User: The target is a ubiquitin-like domain-containing protein from Ascaridoidea, and the binder is an antibody Fv. Where do they meet?

Target: MIQTNILSSKNSRGTTLSIDLEPTATVKQLLAELRSEHALKDEDINNAKLIFKGKKLEFDKTLEESGIENCSIITIEQV

Starting Fv: VH: EVQLVESGGGLVQPGGSLRLSCAASGFTLSAGRMHWVRQAPGKGLEWVASIYLLSGKTYYADSVKGRFTISADTSKNTAYLQMNSLRAEDTAVYYCARRGIIYLGGGGSGGFYWGQGTLVTVSS VL: DIQMTQSPSSLSASVGDRVTITCRASQDIGNNLAWYQQKPGKAPKLLIYSASYLQSGVPSRFSGSRSGTDFTLTISSLQPEDFATYYCQQGGFGDSPWTFGQGTKVEIK

Model: The site spans the target's strand at L17–L21, its N-terminus, the loop at E22 and a helix bearing acidic E33 and E37. VH CDR-H3 pairs with the strand, backbone to backbone. All structures and binding outcomes here are computed by a model, not measured. Binder residues carry VH or VL, and numbering is sequential along each chain.

User: What happens with VH L104→F, G105→E and G106→Y in CDR-H3?

Model: This design ranks about level with the start, which remains the working design. VH F104 keeps the backbone hydrogen bond to target T16 and reaches L17 and S18. VH E105 adds a hydrogen bond to target T15, while VH Y106 finds no lasting partner. Extra contacts bring no net gain.

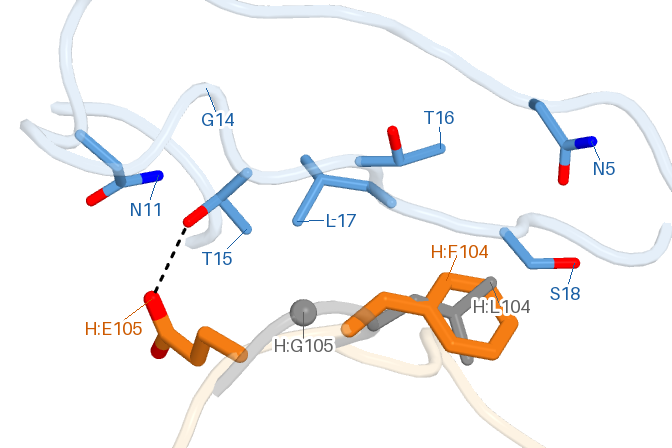
VH L104→F and G105→E near target T15–S18, with old side chains gray, new ones orange and target residues blue. The close-ups each come from a single predicted structure, whose polar contacts are dashed; the discussion ignores those that don't recur across predictions.

User: And VH F27→K and A31→H in CDR-H1, with Y103→V in CDR-H3?

Model: Computed binding goes down sharply. VH K27 forms salt bridges with target E33 and E37, and VH H31 hydrogen-bonds to E33. However, the smaller VH V103 loses target A39, VH R98 loses its bridge to E37, and VH T28 its bond to S36. These losses may outweigh the gains.

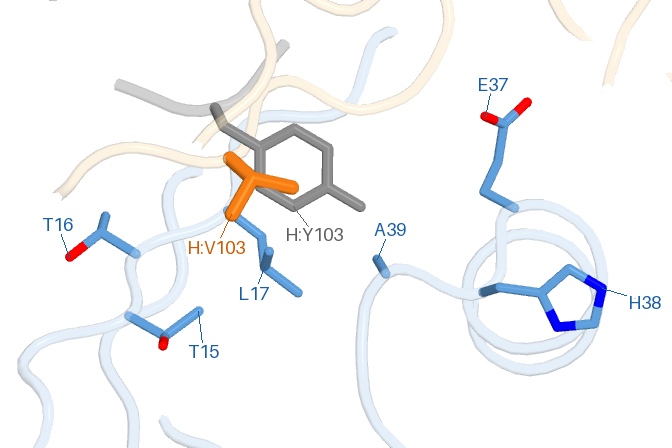
VH Y103→V near target L17 and A39.

User: What about VH R33→M in CDR-H1 with L104→Y?

Model: The ranking is essentially unchanged, so neither swap is kept. Methionine retains contact with target M1 but gives up the D20 salt bridge, while tyrosine preserves the backbone bond to target T16. That bridge appears dispensable here.

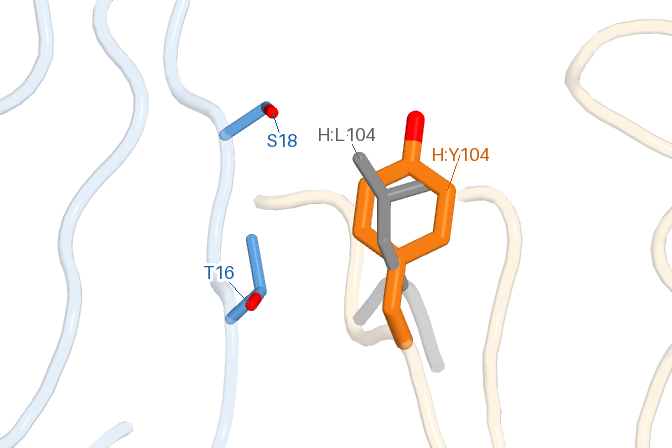
VH L104→Y beside target T16 and S18.

User: How do VH Y52→E, VH R98→N and VL F93→W fare?

Model: They score far below the working design, and the complex cannot be placed reliably. Originally, VH Y52 in CDR-H2 lies against target M1 and E22, VH R98 bridges E33 and E37, and VL F93 in CDR-L3 meets Q3 and D20. Adding an acid and removing a base plausibly suits this acidic surface poorly.

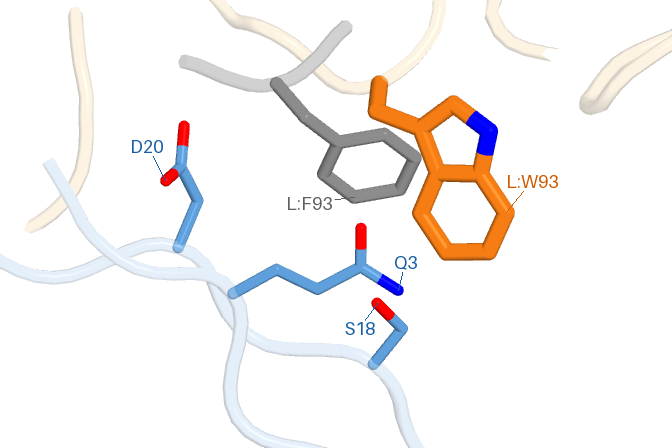
VL F93→W, overlaid on the earlier pose, near target Q3, S18 and D20.

User: What of VH S55→I, I102→N and G105→S?

Model: This design ranks far worse, with no dependable geometry. Isoleucine lacks the hydroxyl that VH S55 offers target E22, a possible cause. VH I102 originally bonds to target S18 through its backbone and VH G105 only grazes G14, so their part is unclear.

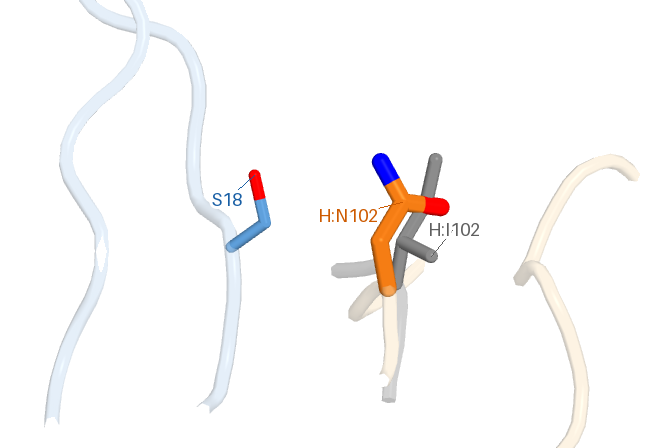
VH I102→N beside target S18.

User: And VH G105→E with S109→L, both in CDR-H3?

Model: Computed binding goes up, and this becomes the working design. Glycine only skims target G14, whereas VH E105 also brushes T15 and T16. VH L109 lightly touches target R13, where serine has no stable contact. Such faint contacts do not explain the gain, and neither swap is tested alone.

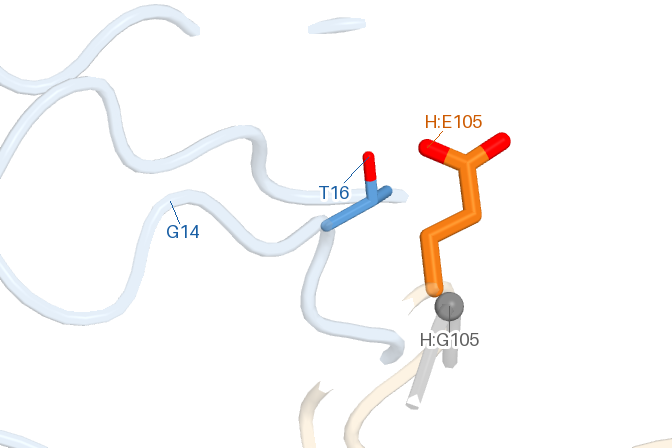
VH G105→E near target G14 and T16.

User: What do VH A31→T and R98→Y do?

Model: The pair is computed to be strongly unfavorable, and its placement is uncertain. In the working design, VH A31 rests against target Q29 and E33, while VH R98, at the base of CDR-H3, bridges E33 and E37. Tyrosine cannot supply that charge, and branched threonine may crowd the helix.

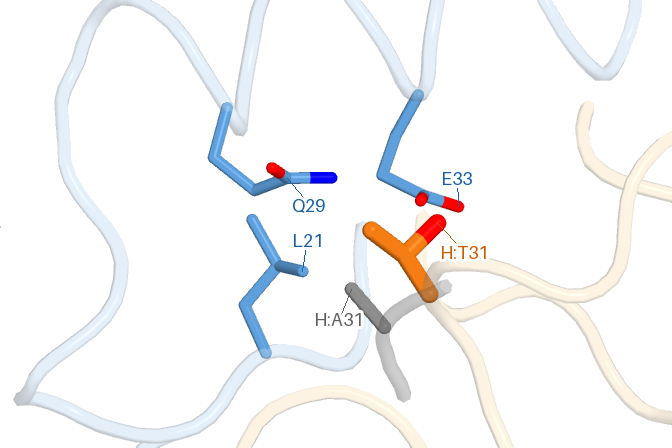
VH A31→T, overlaid on the earlier pose, near target L21, Q29 and E33.

User: How about VH Y52→V and G100→Y?

Model: They rank far worse, without a trustworthy structure. Valine removes the ring lying against target E22. VH G100 sits close to target S18 and E37, where tyrosine may lack room or restrict the bend of CDR-H3.

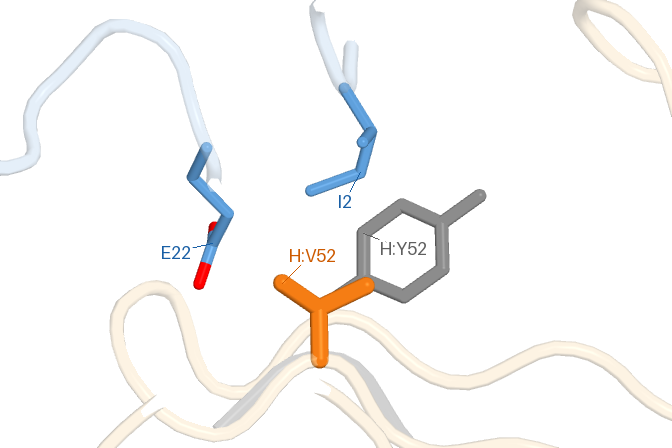
VH Y52→V, overlaid on the earlier pose, near target I2 and E22.

User: And VH L54→H with S55→Y in CDR-H2?

Model: Computed binding goes down steeply, and the new contacts are unresolved. Both original residues hydrogen-bond to target E22, and VH L54 also nestles against A25. Rings could distort this compact grip, which also loses the serine hydroxyl.

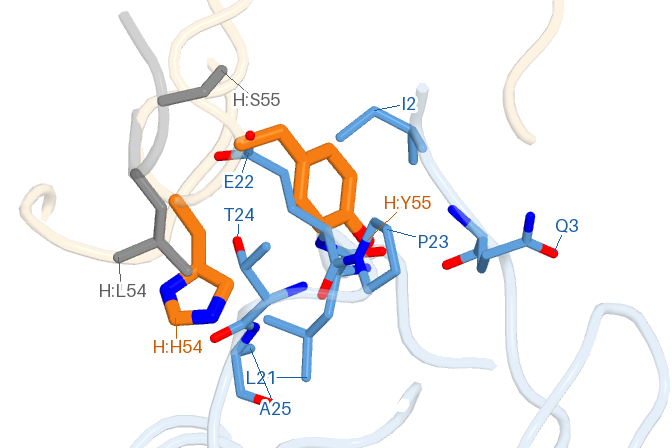
VH L54→H and S55→Y, overlaid on the earlier pose, around target L21–A25.

User: What comes of VH F27→E, G100→N and I102→Q?

Model: The design scores far below the working design and has no reliable pose. Beforehand, VH F27 and G100 both graze target E37, while VH I102 pairs with S18. Glutamate might repel target E37, or the loop might need its glycine.

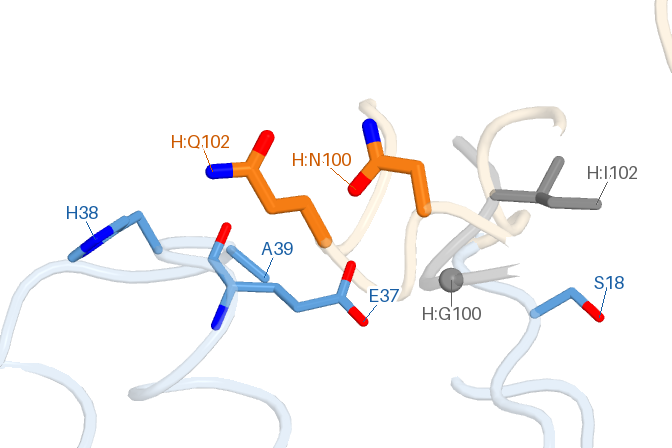
VH I102→Q and G100→N, overlaid on the earlier pose, near target S18 and E37–A39.

User: What about VH G32→I in CDR-H1 with Y52→D?

Model: It ranks much worse. VH I32 gains contact with target E33, but VH D52 puts negative charge beside E22, and VH R33 loses its D20 bridge. Repulsion probably contributes. Designs with glutamate or valine at VH 52 also fall, so the missing ring may matter too.

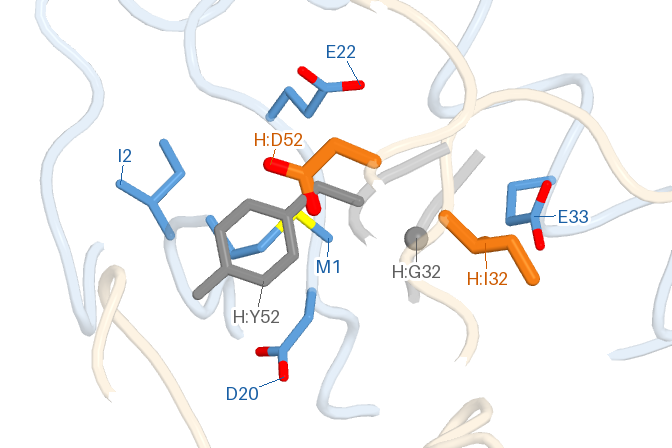
VH Y52→D and G32→I near target D20, E22 and E33.

User: How do VH R99→K, I102→Q and G106→S in CDR-H3 fare?

Model: They score above the working design and are all carried forward. VH K99 trades arginine's hydrogen bonds to target S18 for a salt bridge with D20, which VH R33 relinquishes. VH Q102 keeps the backbone pairing with target S18, and VH S106 makes no lasting contact. VH L104 now also meets target S18, and VH E105 meets R13. The relocated bridge and closer loop fit may both help. Evidently, VH Q102 can be tolerated despite its earlier showing.

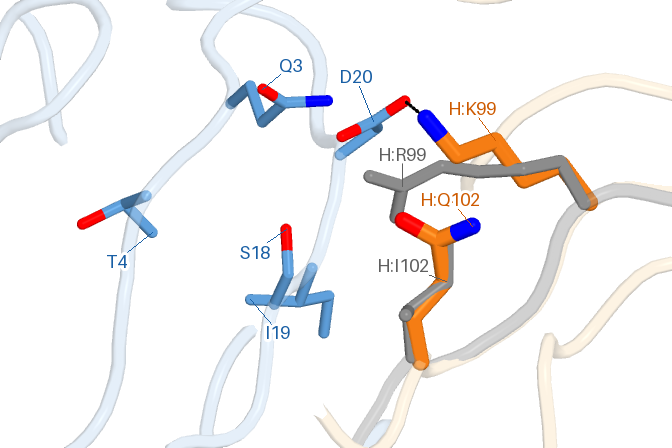
VH R99→K and I102→Q near target S18, I19 and D20.

User: And VH Y113→H in CDR-H3 with VL G92→P in CDR-L3?

Model: These are computed to be highly unfavorable. VH H113 loses a glancing contact with target E37, while VL P92 still skims D20. VH E105 leaves target R13, although VH R33 regains D20 and VH Y103 bonds to A39. The contacts explain little, but proline may strain the loop.

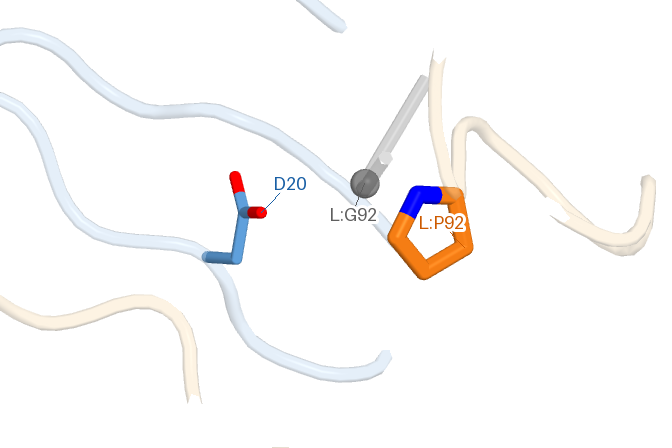
VL G92→P beside target D20.

User: What happens with VH A31→W, G32→R and R33→K?

Model: The design ranks far worse. VH W31 spreads from target E33 to Q29 and A32, VH R32 bridges E33, and VH K33 bridges D20. Yet VH T28 and S30 lose their hydrogen bonds to target S36 and E33, suggesting that the bulk unseats CDR-H1.

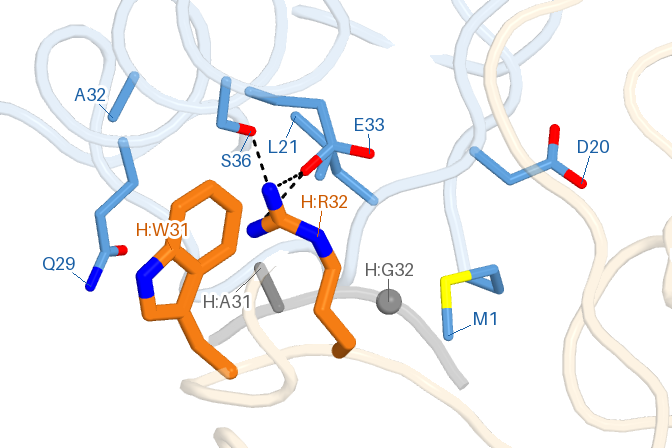
VH A31→W and G32→R near target Q29, A32, E33 and S36.

User: And VH R33→F with VL N32→A in CDR-L1?

Model: Computed binding goes far down. VH F33 extends from target M1 to D20–E22, while VL A32 touches target Q3 without asparagine's hydrogen bond. The pose shifts, and VH T28 and S30 lose their bonds to the helix, perhaps costing more than the added packing returns.

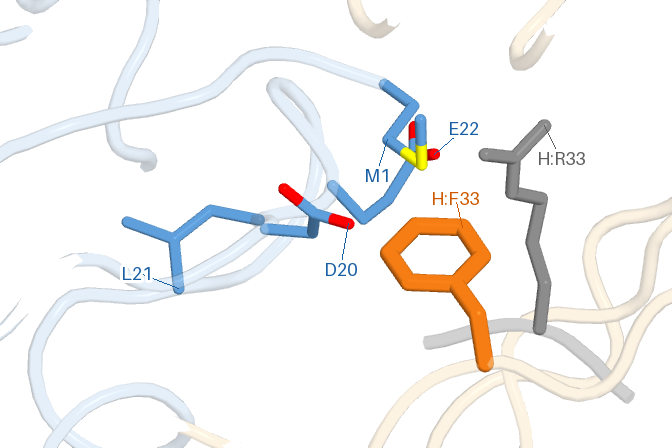
VH R33→F near target M1 and D20–E22.

User: Which design ranks best overall?

Model: The one carrying VH R99→K, I102→Q, G105→E, G106→S and S109→L. It ranks better than the start, and its interface is confidently predicted.

Final Fv: VH: EVQLVESGGGLVQPGGSLRLSCAASGFTLSAGRMHWVRQAPGKGLEWVASIYLLSGKTYYADSVKGRFTISADTSKNTAYLQMNSLRAEDTAVYYCARKGIQYLESGGLGGFYWGQGTLVTVSS VL: DIQMTQSPSSLSASVGDRVTITCRASQDIGNNLAWYQQKPGKAPKLLIYSASYLQSGVPSRFSGSRSGTDFTLTISSLQPEDFATYYCQQGGFGDSPWTFGQGTKVEIK

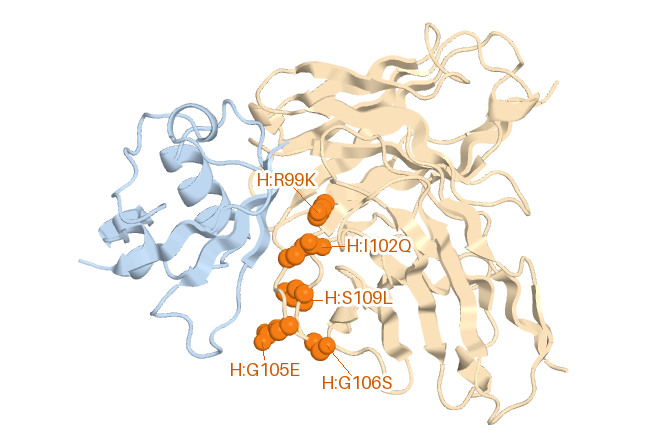
The whole final complex, with the target pale blue, the binder pale orange and changed side chains as orange spheres.

User: What does this target want from a binder?

Model: The predictions favor a CDR-H3 whose backbone pairs with target S18 and T16 through VH 102 and 104, where side chains can vary. Hydrophobic VH I101 and aromatic Y103 cover the patch around target L17 and A39. Basic VH R98 and K99 meet target E33 and D20, and VH E105 lies against R13 and T15. Target E22 is held by aromatic VH Y52, aliphatic L54 and small, polar S55, while polar VL N32 and D95 bond to target Q3 and M1.

Because the swaps come in groups, the cautions are inferences: avoid acids near target E22 and E37, bulk at VH 31 and 32, and replacing VH R98, VH G100 or VL G92. The predictions favor preserving the VH T28 and S30 hydrogen bonds to the helix over adding contacts that displace them.